How does a small helical protein grip a surface where flexible, positively charged arginines lie among polar groups and scattered hydrophobic patches? Charges need partners, and nonpolar groups need close cover. That is the problem posed by this target, an HTH hxlR-type domain-containing protein from Mycobacteriales. All structures here are predicted, and every binding outcome is computed from them rather than measured.

The target sequence: MSVVPAEYCPVSIGASMLADRWSLLIVREVMVGAHQFNAILRGLPGLSRSLLTTRLRHLEELGVLKRVPTGSGRTHEYRLTPAGEDLHEVIHALGRWTVRWWFPAPRPEQVDNALLLWRMRAGITSQLPEGRTTMLFDFTDGDVKRGWIVATNTEVSVCLHDPGFVVDLHVTGSGRTWHEIWYGHRQLKQAIADGDIIIEGPAKLARAFPKWFALSPFSADVAAATASH

The starting minibinder, 79 residues long: NRALEILAETKELLKEIREESDDKAFKYLLQDFEEEIEEIMEEIKTTDMSDEDIEDILVNFLEEDMPDQIKMHFRLRAQ

Predicted structure:
């Protein structure tokens, strides 16, 4: 019995609405900028299109999300309502609790390089040079061994096949190390100094590279938890 | 049924365009779309979905995601 009948208790009622596998994760994706169906889907490996469709309708019926026409054919975007915006604190509290009690360094099966690149793309925009910057990520572990981030000041793409551009930076390291960096278990500068991340390319770009990525929203919490010993 | 016909026709058109293209990265992009179409078709065949759900999936993929990625491919090359 995974769902408790809704007794008259705010926690029971909230859990009956949101405590399935996907609902809060979908809201998290919308909070971090995934407003299109396929963008939400890419952020949640393992979620089928049919299940995402059903969950989005449910969240809309609950008044957590709303559909907004894009003005382009029959497409639409998903946006948070005020009720959905208020879930930010709930999701953040859940993440902080998990960081404190259950967030060790990733096990090998938790290393998902394609998803990591997709996450990193969302945080890459503000300090890139003008024009196109092509970064090749060469991972020494995980199922996906290579990925490209191709970025301009207005658009970012993740490619799992060679996009055909001259590579500006070739970045080599394990997916495990990258997950540790992105989530705050480890600092990029130190990983480079240790030889665990190798950046090849023009020195000006290599030096700027760490400034191009925002880390996980939980990275500070993870770093603090690690330092408490 | 009609959704499956549209998807099959789209896949065949993408295959034809892919086979004629000299742009290697574009060929990979189209191949990824062809594979994604197969996954959508299989899900429609094996999942009990309403007509509204099927239409939403088609619109989101054919009218939004795929065209946007194609457009992005060419914009990135123009810089």
């Amino acid at each position: 019995m995974s769902v408790v009948p809704a007794e008259y208790c705010p926690v029971s009622i909230g859990a009956s609405m949101l405590a399935d596998r996907w609902s809060l994760l979908i809201v998290r994706e919308v909070m971090v900028g995934a407003h299109q169906f396929n963008a939400i889907l890419r952020g949640l490996p393992g979620l089928s299109r049919s299940l995402l469709t059903t969950r989005l309708r449910h969240l809309e019926e609950l008044g957590v999300l709303k559909r907004v026409p894009t003005g382009s054919g029959r497409t639409h975007e998903y946006r948070l309502t005020p009720a959905g915006e208020d879930l930010h604190e709930v999701i953040h509290a859940l993440g902080r609790w998990t960081v404190r009690w259950w967030f060790p360094a990733p096990r090998p099966e938790q290393v998902d390089n394609a998803l990591l690149l997709w996450r990193m793309r969302a945080g890459i925009t503000s300090q890139l040079p003008e024009g196109r910057t092509t970064m090749l990520f060469d991972f020494t572990d995980g199922d996906v061994k290579r990925g490209w981030i191709v970025a301009t000041n207005t658009e970012v793409s993740v490619c799992l096949h060679d996009p055909g551009f001259v590579v500006d930076l070739h970045v080599t390291g394990s997916g495990r190390t990258w997950h540790e960096i992105w989530y705050g278990h480890r600092q990029l500068k130190q990983a480079i100094a240790d030889g665990d991340i190798i950046i090849e390319g023009p020195a000006k770009l290599a030096r700027a590279f760490p400034k191009w990525f925002a880390l996980s929203p939980f990275s500070a919490d993870v770093a603090a938890a690690t330092a408490s010993h | 049924n009609r959704a499956l016909e549209i998807l099959a026709e789209t896949k065949e058109l993408l295959k034809e365009i892919r086979e004629e293209s000299d742009d290697k990265a574009f060929k990979y992009l189209l191949q990824d779309f062809e594979e994604e179409i197969e996954e959508i078709m299989e899900e429609i065949k094996t999942t009990d979905m309403s007509d509204e759900d099927i239409e939403d999936i088609l619109v989101n993929f054919l009218e939004e995601d795929m065209p946007d990625q194609i457009k992005m491919h060419f914009r990135l090359r123009a810089q």

The binder meets the target mainly through helices 2 and 3. Every mutation is made in the binder, on the best design so far.

The first mutant is Ile17→Thr, in helix 1, where isoleucine makes no lasting contact with the target. The predicted complex is much looser than with the starting design, and no reliable binding pose emerges. Interface contacts do not explain this; perhaps the smaller, more polar threonine weakens the binder's own core.

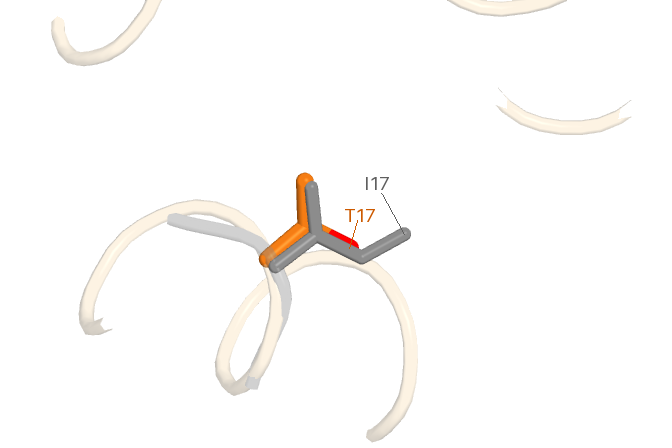
Ile17→Thr overlaid on the earlier pose, with the old side chain gray and the new one orange; target residues, blue in close-ups, are too distant to appear. In every panel, a dashed line is a polar contact in that particular model; the description keeps to bonds found in a majority of the models.

Next come Asp56→Leu and Arg77→His, both in helix 3. Asp56 forms a salt bridge with target Arg67, while binder Arg77 rests against target Phe165 and hydrogen-bonds to the backbone of target Pro163. The prediction calls the pair better, and both mutations are carried forward. Leu56 trades the salt bridge for packing against target Phe37 and Thr53, and His77 keeps the arginine's contacts. Binder Asp53 and Ile57 also gain contacts with target Thr53, though binder Asn60 loses its backbone hydrogen bond to target Asn38. Better hydrophobic cover is a plausible cause, but neither mutation is tested alone.

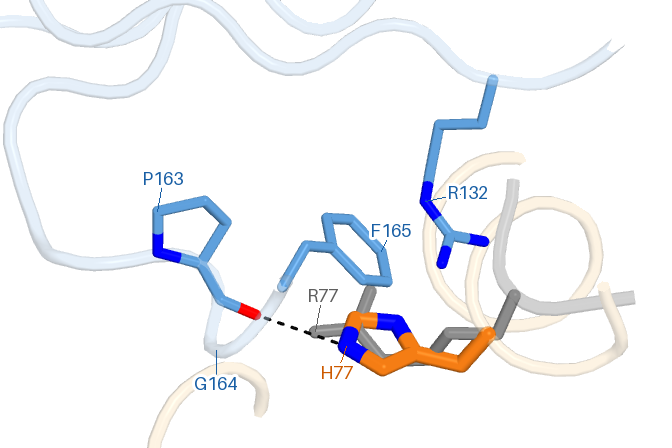
Arg77→His with target Arg132, Pro163, Gly164 and Phe165.

Leu76→Trp changes a residue near the end of helix 3 that nestles against target Val150 and Phe165 and hydrogen-bonds through its backbone to target Arg132. The computed effect on binding is strongly unfavorable. Trp76 finds no stable contact, and binder Glu64 loses hold of target Thr75. The indole is probably too bulky for the space leucine fills.

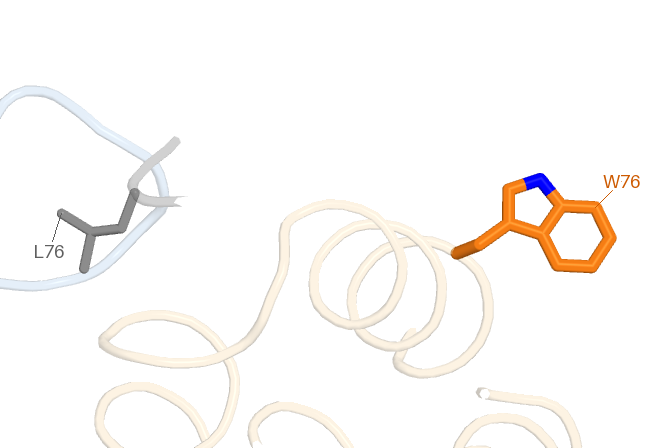
Leu76→Trp, with the old binder overlaid on the new pose and no target residue in range.

Asn60→Lys alters the middle of helix 3, where asparagine lies against target Phe37. Compared with the best design so far, this mutant loses heavily on predicted affinity. It cannot be placed with confidence, perhaps because a long, positive side chain fits poorly beside a phenyl ring on an arginine-rich surface.

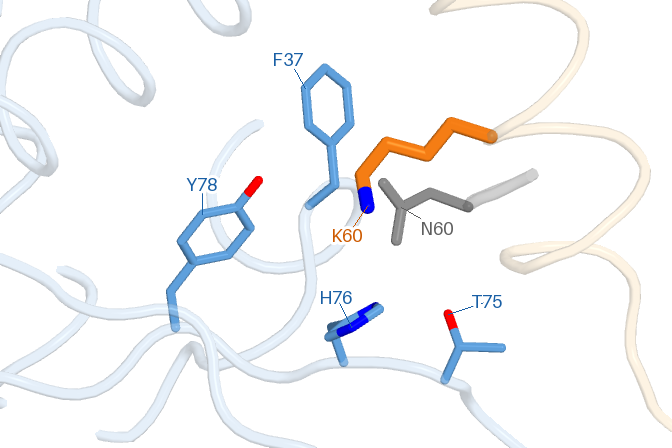
Asn60→Lys with target Phe37, Thr75, His76 and Tyr78.

Asp48→Pro falls in the loop between helices 2 and 3, where aspartate has no regular target partner. Modelled affinity improves greatly, and this mutant becomes the best design so far. Proline has no regular partner either. Binder Glu43 gains a salt bridge with target Arg49, while some other contacts lapse. The benefit seems indirect: proline restricts the backbone and may hold the helices in a suitable arrangement.

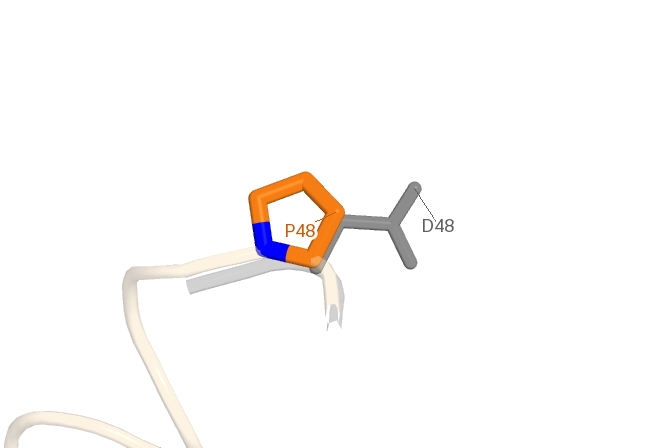
Asp48→Pro, with no target residue near enough to draw.

Leu76→Trp is now tried on the proline-containing design, where leucine still contacts target Arg132, Val150 and Phe165. The model expects binding to fall sharply. Tryptophan again fails to engage, and binder Glu39 and Glu43 lose their salt bridges to target Arg49. The altered loop apparently makes no more room for a large ring.

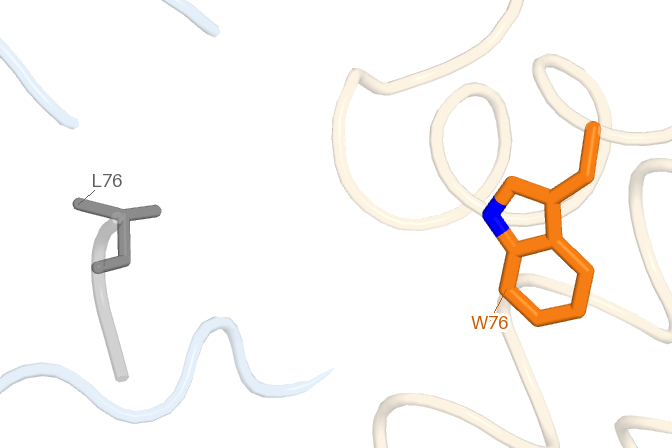
Leu76→Trp, with the old binder superposed on the new pose and no target residue nearby.

Glu64→Gln removes a charge from helix 3, where glutamate hydrogen-bonds to target Gln36 and packs against it and target Thr75. The modelled complex is much looser than with the best design so far. Gln64 only grazes target Asn38, and neighboring binder Glu63 loses its salt bridge to target Arg74. Glutamine is nearly the same size as glutamate, so the carboxylate's charge or hydrogen-bonding pattern probably matters.

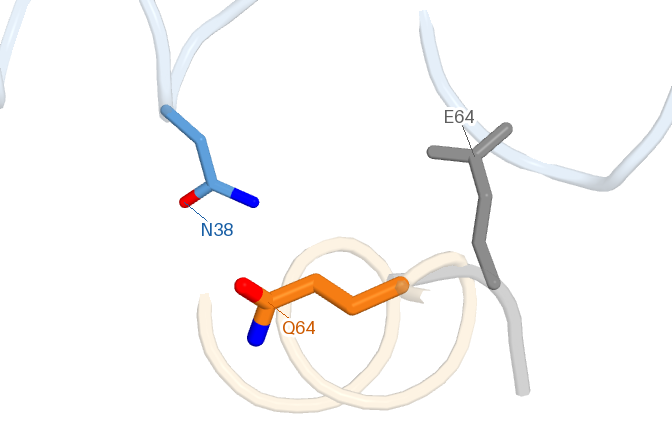
Glu64→Gln near target Asn38, with the old binder overlaid on the new pose.

Asn60→Ser shortens a residue that, in the current design, touches target Phe37 and again bonds through its backbone to target Asn38. The computed call is much worse. Serine keeps these contacts, but the pose shifts, and binder Glu39 and Glu43 lose interactions with target Arg49. Since both lysine and serine do badly, asparagine's particular shape may help seat the binder.

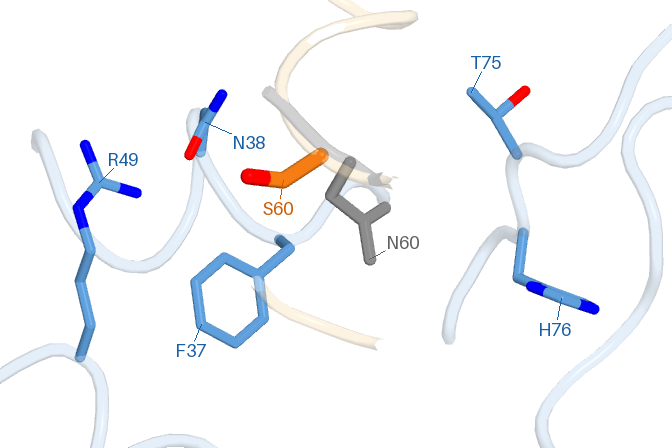
Asn60→Ser with target Phe37, Asn38, Arg49, Thr75 and His76.

Another mutant combines Thr47→Val with Glu64→Gln. The loop threonine just brushes target Ser50, and the glutamate holds target Gln36 and Thr75. The predicted effect is highly unfavorable. Val47 keeps the same faint contact, while Gln64 again merely skims target Asn38. Glutamine alone was enough for a large loss, so little can be inferred about valine.

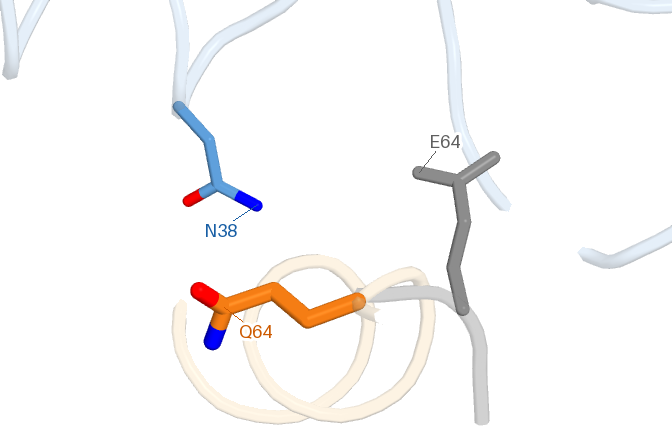
Glu64→Gln beside target Asn38, with the old binder superposed on the new pose.

Glu64→Gln and Leu76→Trp together alter the residues facing the target's Gln36 and Thr75 and its Arg132, Val150 and Phe165, respectively. Against the best design so far, the pair loses by a wide margin on expected affinity. Neither new residue keeps those partners, which suggests that neither mutation compensates for the other.

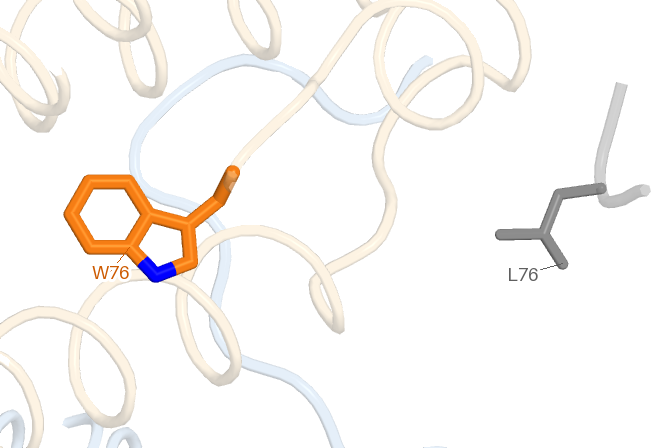
Leu76→Trp in the double mutant, with the old binder overlaid on the new pose and no target residue in range.

Met72→Ser replaces a helix 3 side chain that leans on target Ser157. Computed affinity is greatly diminished. Ser72 has no persistent contact, binder Arg75 loses its salt bridge to target Glu155, and binder His77 loses its hydrogen bond to target Pro163. Methionine's reach and helix-forming tendency may steady this end of the helix.

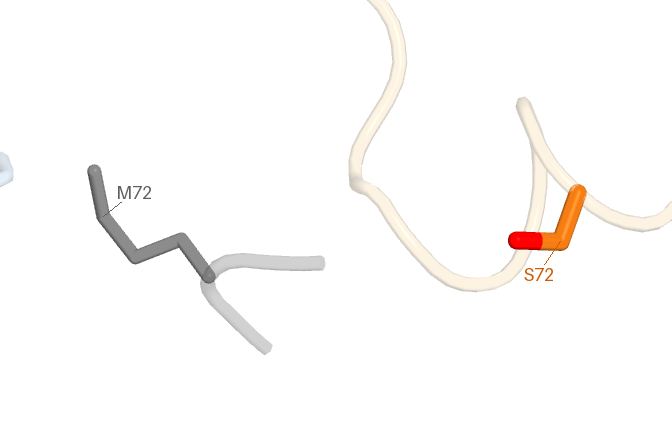
Met72→Ser, with the old binder laid over the new pose and no target residue close enough to show.

Glu39→Arg in helix 2 and Glu63→His in helix 3 replace the salt-bridge partners of target Arg49 and Arg74, respectively. The model expects binding to fall. Arg39 makes no lasting contact, while His63 hydrogen-bonds to and packs against target Arg74. Binder Glu43 and Glu55 also lose their salt bridges. Poorer charge complementarity is a likely cause, though each mutation's share is unknown.

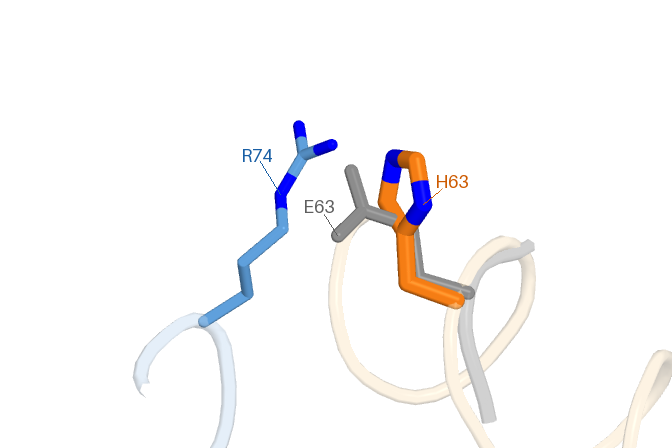
Glu63→His with target Arg74.

Ile6→Glu adds a charge to helix 1, at a position without sustained target contact. The predicted complex is about as tight as with the best design so far, and the mutation is not kept. Glu6 also stays clear of the target, and the modelled fold seems to tolerate it.

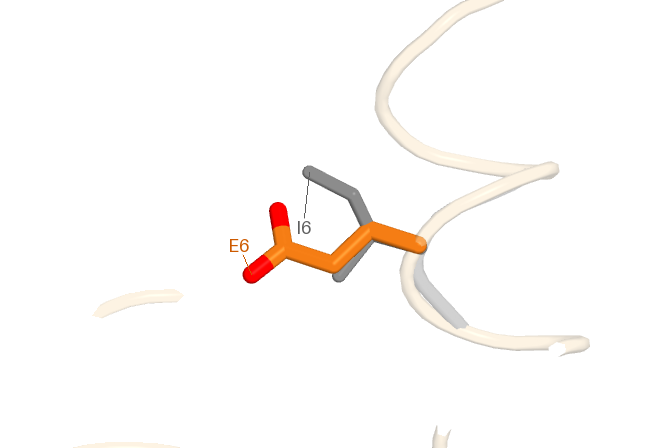
Ile6→Glu, with no target residue within drawing distance.

Glu39→Ala comes with Phe61→Tyr in helix 3. The glutamate pairs with target Arg49, and the phenylalanine lightly touches target Asn38. The prediction calls it about even, and neither mutation is carried forward. Ala39 and Tyr61 only graze those same partners. The Glu39 salt bridge therefore looks dispensable, unless tyrosine offsets its loss.

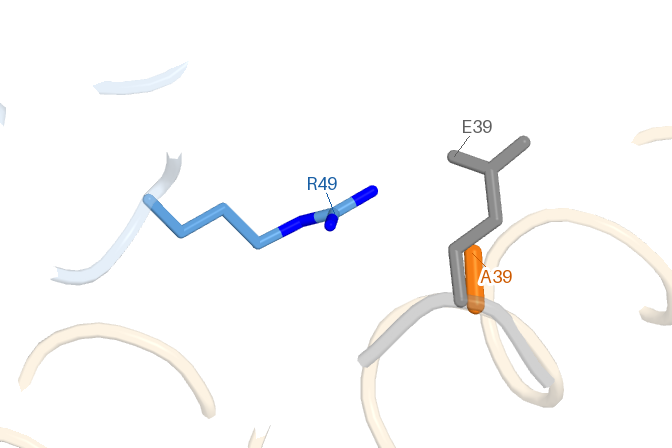
Glu39→Ala with target Arg49.

Ile57→Tyr and Val59→Asn both lie in helix 3. The isoleucine fits against target Phe37, Arg49 and Thr53, and the valine against target Arg74. The modelled effect on binding is severely unfavorable, and no dependable pose is found. Tyrosine may crowd the interface, or asparagine may spoil nonpolar packing; this mutant cannot separate the two.

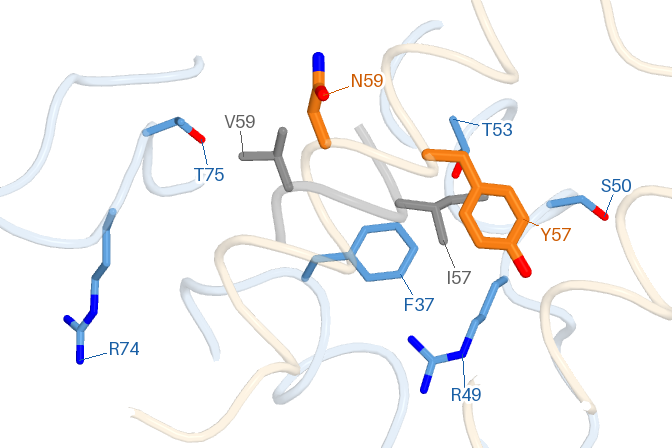
Ile57→Tyr and Val59→Asn with target Phe37, Arg49, Ser50, Thr53, Arg74 and Thr75.

Glu36→Gly and Glu39→Met replace helix 2 residues that both form salt bridges with target Arg49. Against the best design so far, the mutant loses badly on predicted affinity, and its pose is uncertain. Because position 39 accepted alanine in another pair, suspicion falls on glycine, which removes a charge and can destabilize a helix. Methionine, or losing both acids at once, could also be responsible.

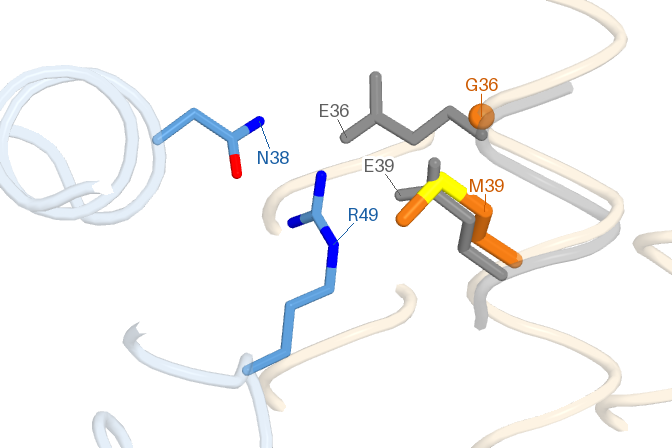
Glu36→Gly and Glu39→Met with target Asn38 and Arg49.

The best design overall carries Asp48→Pro, Asp56→Leu and Arg77→His. It is predicted to bind far better than the starting design, with a confidently modelled interface.

Its sequence: NRALEILAETKELLKEIREESDDKAFKYLLQDFEEEIEEIMEEIKTTPMSDEDIELILVNFLEEDMPDQIKMHFRLHAQ

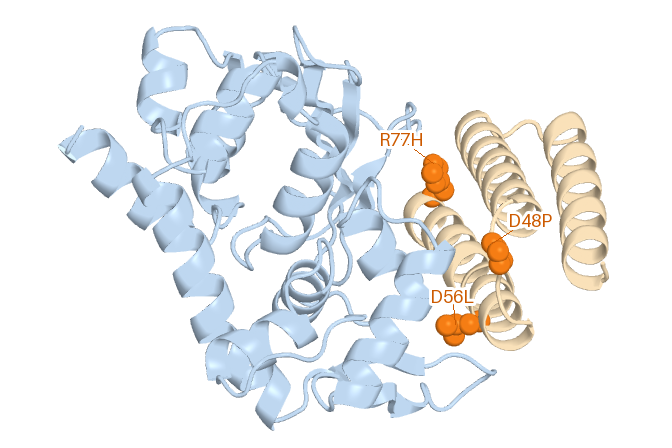
The final complex, with the target pale blue, the binder pale orange and the side chains of Asp48→Pro, Asp56→Leu and Arg77→His as orange spheres.

For this target, the predictions favor acids facing its arginines: binder Glu36 and Glu43 at target Arg49, binder Asp53 at target Arg57, and binder Glu55 and Glu63 at target Arg74. They also favor medium-sized hydrophobic side chains, with binder Leu56 and Ile57 covering target Phe37 and Thr53, binder Met72 reaching target Ser157, and binder Leu76 against target Val150 and Phe165. In the polar middle of helix 3 they prefer Asn60 and the carboxylate of Glu64, and in the preceding loop, Pro48. Either histidine or arginine supplies the contacts at binder position 77, while positions 6, 39 and 61 appear to allow some change.

The predictions argue against tryptophan at binder position 76, serine at 72, glutamine at 64, and lysine or serine at 60. They also discourage removing acids in pairs, putting polar groups at 57 and 59 together, and exchanging Ile17 for threonine, even though it lies away from the interface.